# Substitutions in a nanobody against a Paracoccus DUF2849 protein

The nanobody covered one face of a helix and part of the nearby N-terminal loop of its target, a DUF2849 domain-containing protein from Paracoccus. This surface mixed aliphatic side chains with charged ones.

Target sequence: MQNVFLPTPSRPGVVQAEDIVNGRRVWMTDDGWSSNPAMAVLHEDEAIAELALLRAMGQPDRIAAAQLVEARRGTNGPEPLTGRDMTPA

Starting nanobody: QVQLVESGGGLVQPGGSLRLSCAASGIDTRGAIMGWYRQAPGKQRELVARSFILGALSYADSVKGRFTISRDNDKSTVYLQMNSLKPEDTAVYYCNIMRPSPGSPGVEESWGQGTQVTVSS

A model of the two together, with the target as the first chain:
């Protein structure tokens, strides 16, 4: 029924959402939310990632539209894939 | 306080079938990931199958098409239907539950004591 992206080692991901106050994109960290995606937890385990998403969905007074999105491990931390990152070369 | 009790193991011939059950108490399984692992003598414990909270299922490549995980949250029970069993499936099978920790950002895991499955001619 629900099409939830579940991260694996070959396709890691982060929990992304929208700040309820200003509508801007935020990413779930070990202890909260950050506007800097490099601070996000990079998930490579399907189970841990699903539990993190469910924890995010339980915070409607903080964020909205929580979802798992694909990300890669960058030099300075996770880098979520954008629309242009998804475009074939 | 979470208790997991596996049942349904035993001795079976190659090509046979077994159905494992794991009854959970002390937990709301609707909010938990439930799974089966196995450990053969001299080997590391390996994931066999998982039933995710939002409905996804996953399987180890070695059991795809032969094993089916299912759950009944009303009975707090997860099942593993094992068909076309091979000697390589011989192992102790463990039930596992993963859930968010109450009051903290961590994850809690619980394990059963295991049930022996032996596939031998």
């Amino acid at each position: 029924m629900q099409n939830v992206f579940l991260p694996t080692p070959s396709r890691p991901g982060v929990v992304q959402a929208e700040d309820i106050v200003n509508g801007r994109r935020v990413w779930m960290t070990d202890d909260g939310w950050s506007s800097n995606p490099a601070m996000a937890v990079l998930h490579e385990d399907e189970a841990i990632a699903e539990l993190a998403l469910l924890r995010a969905m339980g915070q409607p007074d903080r964020i909205a539209a929580a979802q798992l999105v694909e990300a890669r491990r960058g030099t300075n931390g996770p880098e979520p894939l954008t629309g242009r990152d998804m475009t074939p070369a | 306080q979470v208790q997991l009790v596996e049942s349904g193991g035993g001795l079976v011939q190659p090509g046979g079938s077994l159905r494992l059950s794991c009854a959970a108490s002390g937990i709301d399984t609707r909010g938990a990931i439930m799974g089966w692992y196995r450990q053969a003598p001299g080997k590391q414990r390996e994931l066999v199958a998982r039933s995710f909270i939002l409905g996804a299922l996953s399987y180890a490549d070695s059991v795809k098409g032969r094993f089916t995980i299912s759950r009944d949250n009303d009975k707090s029970t997860v099942y593993l239907q094992m068909n076309s069993l091979k000697p390589e499936d011989t192992a102790v099978y463990y039930c596992n539950i993963m859930r968010p920790s109450p009051g903290s950002p961590g994850v809690e895991e619980s394990w059963g004591q295991g049930t022996q499955v032996t596939v031998s001619s």

All complexes were modelled, so both structures and binding outcomes were predictions rather than measurements. Residues were numbered sequentially along each chain, not by an antibody scheme.

## Tryptophan in place of Phe52

With tryptophan in place of Phe52 in CDR2, the design ranked far lower than the starting nanobody. The phenyl ring had rested among target Leu6, Glu46, Ala47 and Glu50, whereas the variant could not be placed reliably. The larger indole may not have fitted between loop and helix.

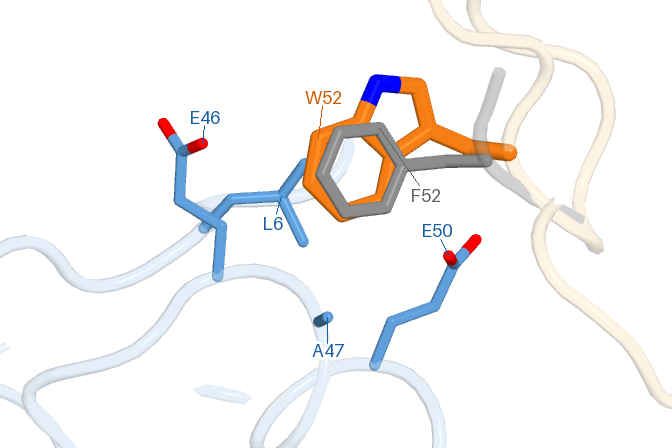
Tryptophan in place of Phe52 near target Leu6, Glu46, Ala47 and Glu50, with the old side chain gray, the new one orange and target residues blue. Here and below, any dashes link polar atoms that lie close in one sampled model; the text follows the consensus of the predictions, so the two can differ.

## Leucine in place of Arg50, tyrosine in place of Leu54

Leucine in place of Arg50 and tyrosine in place of Leu54, both in CDR2, had a negative predicted effect. Arg50 had formed a salt bridge with target Asp45, and binder Leu54 had touched target Val4, Glu50 and Leu54. No dependable complex emerged, and neither substitution could be singled out.

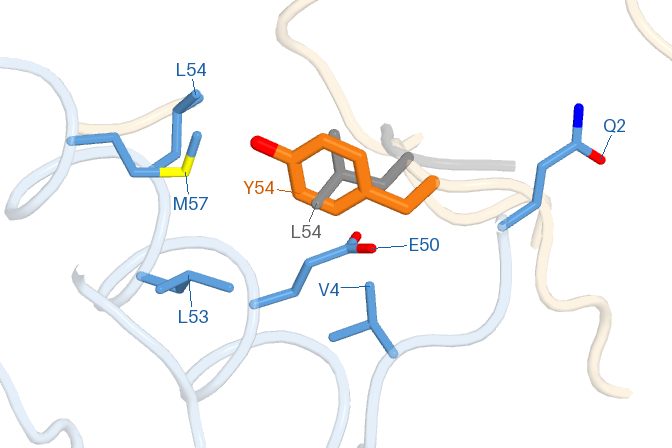
Tyrosine in place of binder Leu54, near target Val4, Glu50, Leu53 and Leu54.

## Threonines in place of Ala56 and Ser58

The design with threonines in place of Ala56 and Ser58 in CDR2 ranked higher than the start and became the best so far. Thr56 packed against target Leu6, which alanine had only grazed, while residue 58 stayed at the edge of target Glu46. Fuller contact with Leu6 plausibly helped, although the substitutions were not tested separately.

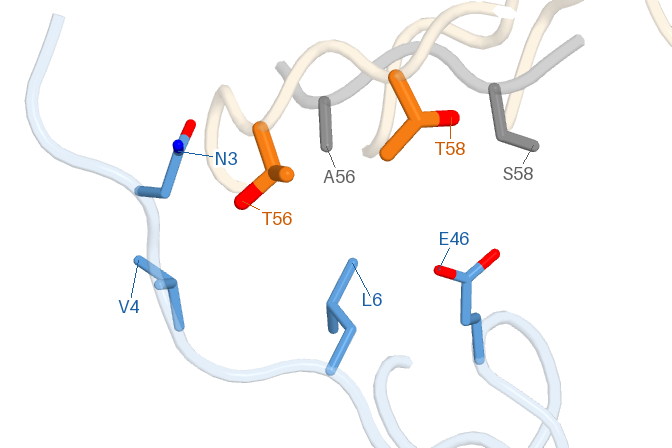
Threonines in place of Ala56 and Ser58, near target Val4, Leu6 and Glu46.

## Methionine in place of Ile53

With methionine in place of Ile53 in CDR2, the nanobody was predicted to bind far worse than the best design so far. The Ile53 backbone had hydrogen-bonded to target Glu50; the variant's placement was uncertain. Isoleucine's branched, nonpolar shape may have helped position the loop.

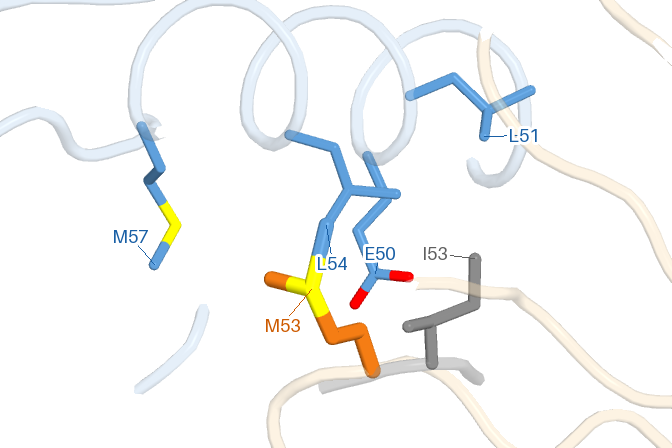
Methionine in place of Ile53, near target Glu50, Leu51, Leu54 and Met57.

## Isoleucine in place of Leu54, lysine in place of Met98

Isoleucine in place of binder Leu54, with lysine in place of Met98 in CDR3, had a strongly negative predicted effect. The leucine had lain against target Glu50 and Leu54, and the methionine against target Ala47. The variant had no trustworthy binding orientation, perhaps because of altered branching or a charge at a nonpolar contact.

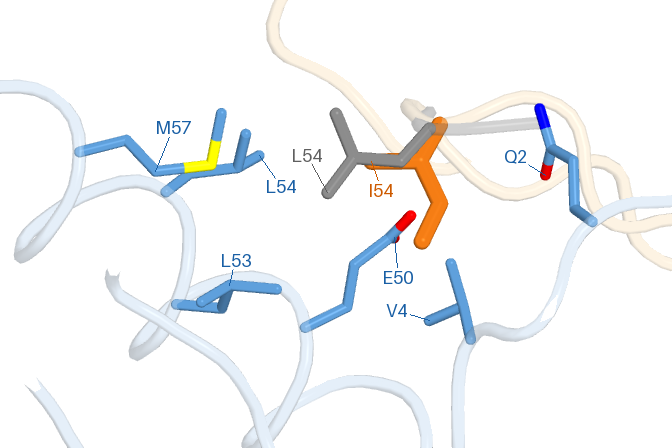
Isoleucine in place of binder Leu54, near target Val4, Glu50, Leu53 and Leu54.

## Leucine in place of Gly31, phenylalanine in place of Leu54

With leucine in place of Gly31 in CDR1 and phenylalanine in place of binder Leu54, the design was predicted to bind far more tightly, and both were carried forward. Leu31 reached target Leu54, where glycine had made no lasting contact. Phe54 kept the backbone hydrogen bond and packing with target Glu50 and added target Val4, Leu53 and Met57.

Binder Pro100 also gained contact with target Leu54 as Ile53 lost it, and the binder's Gly106 backbone bonded to target Arg55. Broader hydrophobic coverage probably contributed, though each substitution's share was unknown.

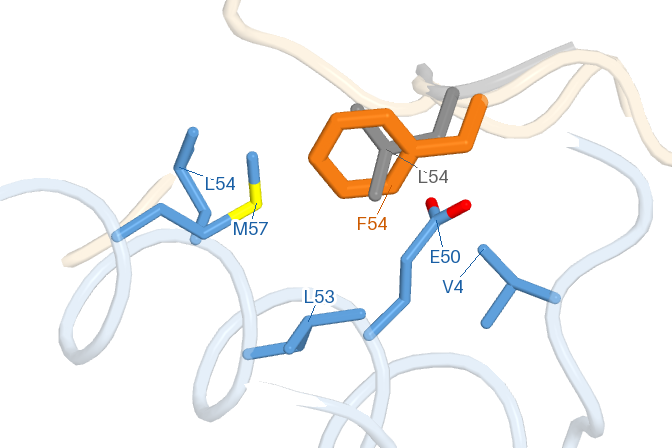
Phenylalanine in place of binder Leu54, near target Val4, Glu50, Leu53 and Met57.

## Tyrosine in place of Phe54, glutamate in place of Pro100

Tyrosine in place of Phe54 and glutamate in place of Pro100 in CDR3 left the ranking about unchanged and were not kept. Tyrosine contacted target Leu54 instead of Met57. Glu100 traded proline's packing on target Leu51, Leu54 and Arg55 for a salt bridge to Arg55, and binder Gly106 lost its hydrogen bond. Gains and losses may have cancelled.

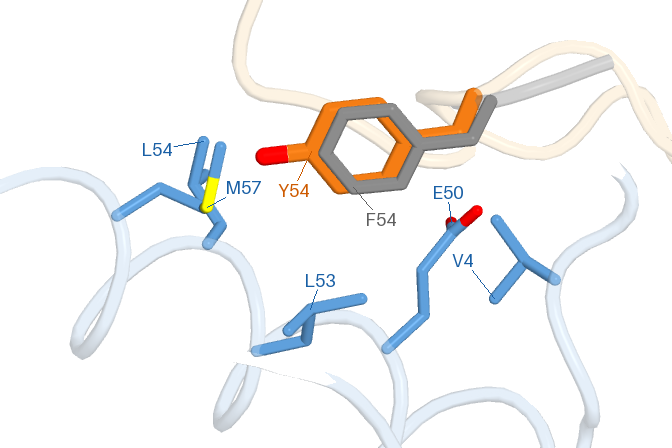
Tyrosine in place of Phe54, near target Val4, Glu50, Leu53 and Leu54.

## Isoleucine in place of Met98, aspartate in place of Pro105

Isoleucine in place of Met98 and aspartate in place of Pro105, both in CDR3, had a roughly neutral predicted effect and were set aside. Ile98 loosened the contact with target Ala47. Asp105 formed a salt bridge and a backbone hydrogen bond with target Arg55, which proline had only brushed, but binder Gly106 lost its bond there, possibly offsetting the gain.

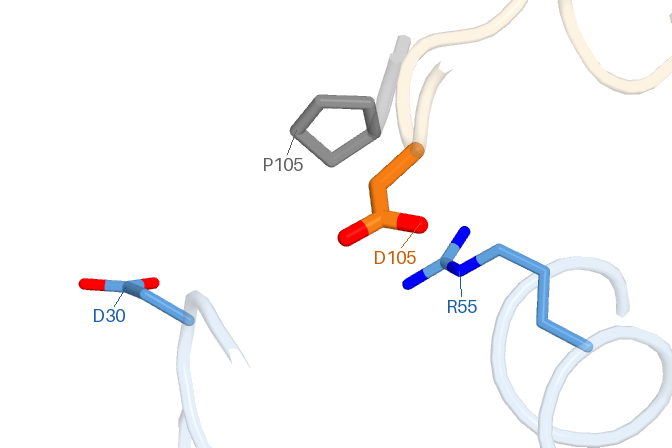
Aspartate in place of Pro105, near target Asp30 and Arg55.

## Arginine in place of Phe54

With arginine in place of Phe54, the nanobody was predicted to bind more weakly. Arginine gained a salt bridge with target Glu50 and a hydrogen bond to the target Phe5 backbone, but lost the ring's packing against Glu50 and Met57. The polar bonds apparently did not repay the cost of putting a charge on this largely hydrophobic patch.

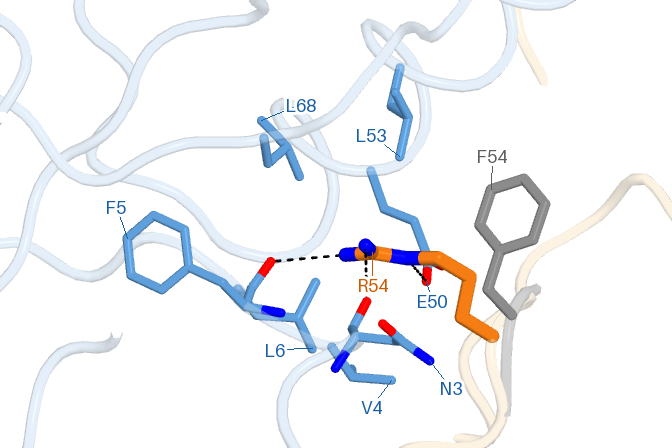
Arginine in place of Phe54, near target Val4, Phe5, Glu50 and Leu53.

## Aspartate in place of Ser101, arginine in place of Ser104

The design with aspartate in place of Ser101 and arginine in place of Ser104 ranked about level with the best so far and did not replace it. Both CDR3 positions only skimmed target Arg55 before and after, suggesting that they were peripheral.

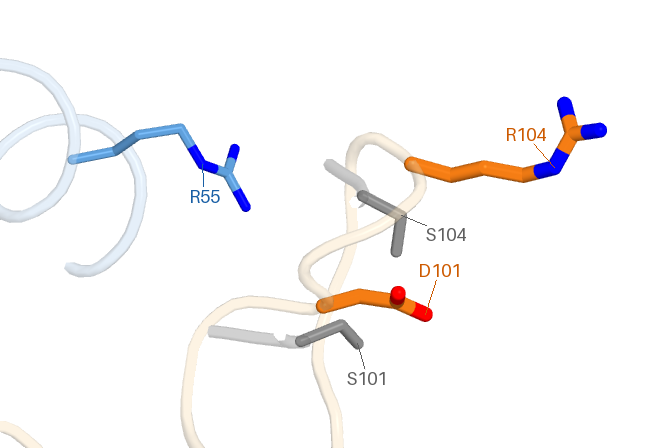
Aspartate in place of Ser101 and arginine in place of Ser104, near target Arg55.

## Leucine in place of Thr56, tyrosine in place of Arg99

Leucine in place of Thr56, with tyrosine in place of Arg99 in CDR3, gave a design that ranked lower. Residue 56 still rested on target Leu6, and residue 99 still scarcely reached target Leu51. The contacts did not explain the decline.

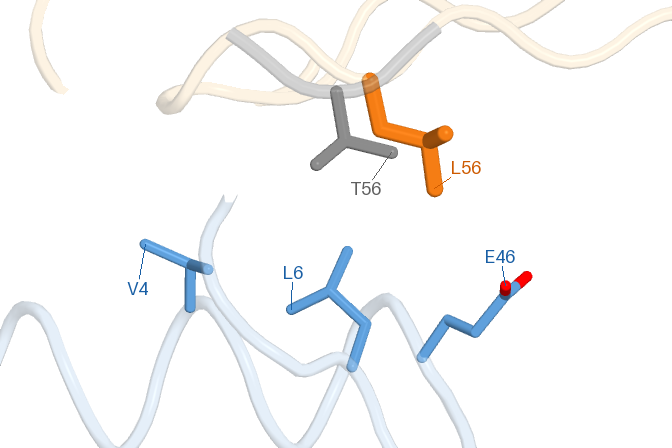
Leucine in place of Thr56, near target Val4, Leu6 and Glu46.

## Glycine in place of Pro100, threonine in place of Gly106

Glycine in place of Pro100 and threonine in place of Gly106 left predicted binding much the same, and neither was retained. CDR3 lost proline's packing, the Gly106 bond to target Arg55 and the Val107 contact with target Ile48. Binder Phe54 gained contact with target Leu54, but this did not clearly explain why the losses were tolerated.

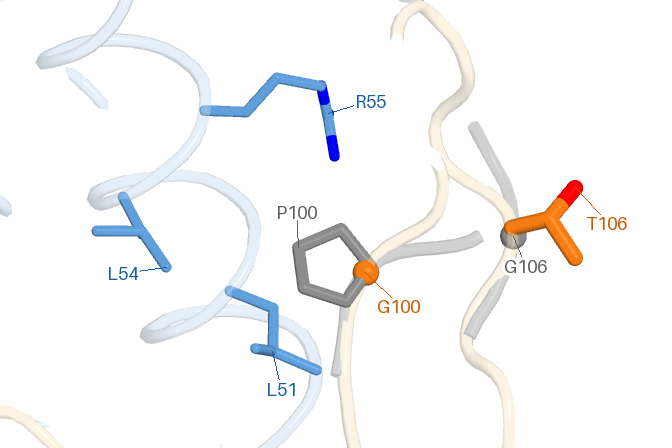
Glycine in place of Pro100 and threonine in place of Gly106, near target Leu51, Leu54 and Arg55.

## Threonine in place of Ile53, methionine in place of Val107

For threonine in place of Ile53 with methionine in place of Val107, the predicted effect was negative. Thr53 added a hydrogen bond to target Glu50, but binder Phe54 lost its own. Met107 kept target Leu51 while losing Ile48, and binder Leu31 parted from target Leu54. These losses may have outweighed the new bond.

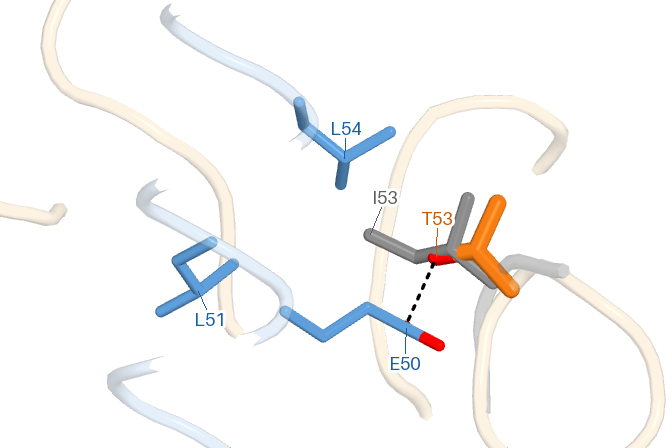
Threonine in place of Ile53, near target Glu50, Leu51 and Leu54.

## Asparagine in place of Gly106

Asparagine in place of Gly106 made little predicted difference and was not adopted. The backbone hydrogen bond to target Arg55 disappeared with no stable contact replacing it, implying that it had contributed little.

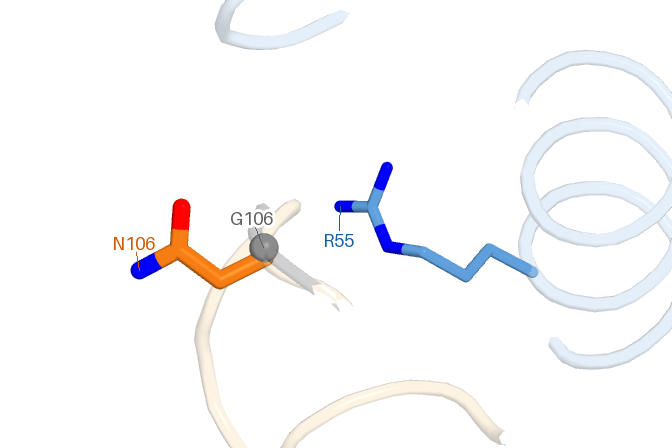
Asparagine in place of Gly106, near target Arg55.

## Leucine in place of Pro100

With leucine in place of Pro100, the design was predicted to bind better and became the best so far. Both residues contacted target Leu51, Leu54 and Arg55, so the contacts alone did not explain the gain. The longer nonpolar side chain may have fitted the target leucines more closely.

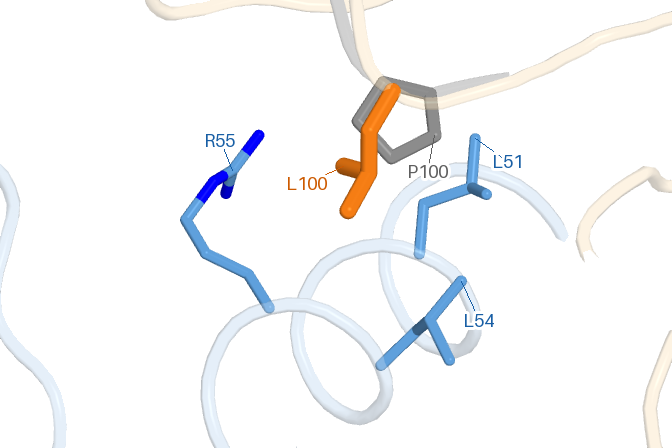
Leucine in place of Pro100, near target Leu51, Leu54 and Arg55.

## Arginine in place of Ile53, glutamine in place of Leu100

The design with arginine in place of Ile53 and glutamine in place of Leu100 ranked far lower. Ile53 had sat against target Glu50, and Leu100 against target Leu51, Leu54 and Arg55; the variant yielded no reliable complex. Because position 100 had tolerated glutamate and glycine in other pairs, losing Ile53 seemed the likelier cause, though this was not isolated.

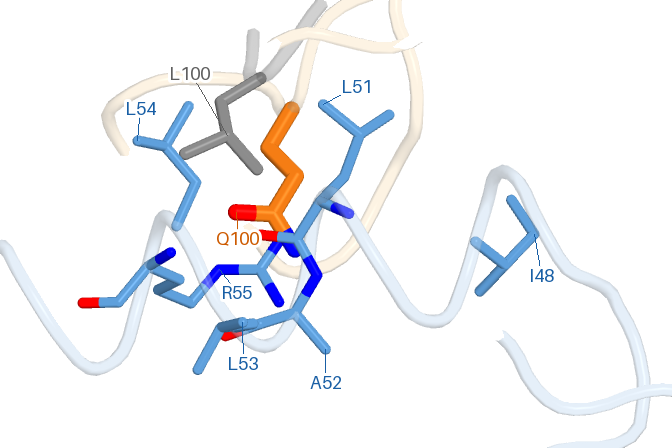
Glutamine in place of Leu100, laid onto the earlier design's pose, near target Leu51, Leu54 and Arg55.

## Phenylalanine in place of Leu31, proline in place of Thr58

With phenylalanine in place of Leu31 and proline in place of Thr58, binding was predicted to be far worse. Residue 31 still contacted target Leu54, and residue 58 lost only a marginal contact with target Glu46, leaving the drop unexplained. Proline, which lacks a backbone amide hydrogen, may have disturbed the end of CDR2, or the phenyl ring may have fitted poorly.

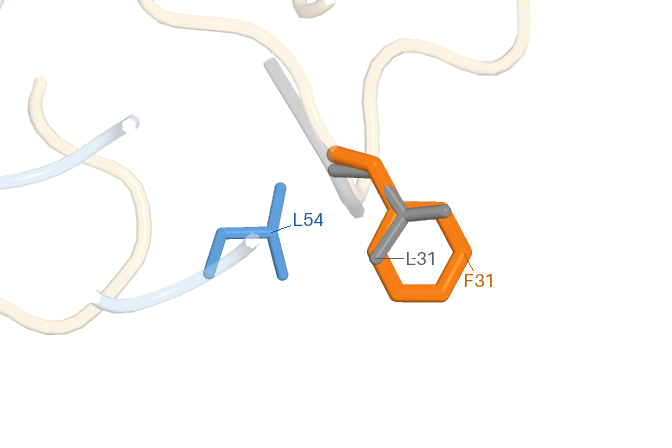
Phenylalanine in place of Leu31, near target Leu54.

## The final design and what the predictions favored

The best design overall carried leucine in place of Gly31, phenylalanine in place of Leu54, threonines in place of Ala56 and Ser58, and leucine in place of Pro100. It ranked far higher than the start, and its interface was predicted with confidence.

Final nanobody: QVQLVESGGGLVQPGGSLRLSCAASGIDTRLAIMGWYRQAPGKQRELVARSFIFGTLTYADSVKGRFTISRDNDKSTVYLQMNSLKPEDTAVYYCNIMRLSPGSPGVEESWGQGTQVTVSS

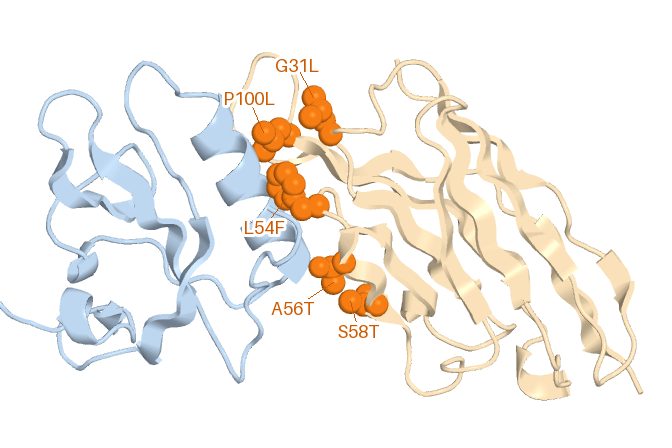
The final complex, with the target pale blue, the binder pale orange and side chains that differ from the start as orange spheres.

The predictions favored a largely hydrophobic binding surface. In CDR2, this meant phenylalanine at 52 between the target's loop and helix, isoleucine at 53, and an aromatic ring at 54 over target Val4 and Leu53, with the backbones of 53 and 54 bonded to target Glu50. Threonines at 56 and 58 were favored as a pair. Binder Leu31 and Leu100 covered target Leu54, while binder Ile33, Met98 and Val107 together covered target Ala47, Ile48 and Leu51.

Designs that added salt bridges to target Arg55 showed no net predicted gain. The predictions disfavored tryptophan at binder position 52, methionine at 53 and arginine at 54. Paired substitutions also cautioned, less conclusively, against other replacements of Ile53, lysine at 98, phenylalanine at 31 and proline at 58.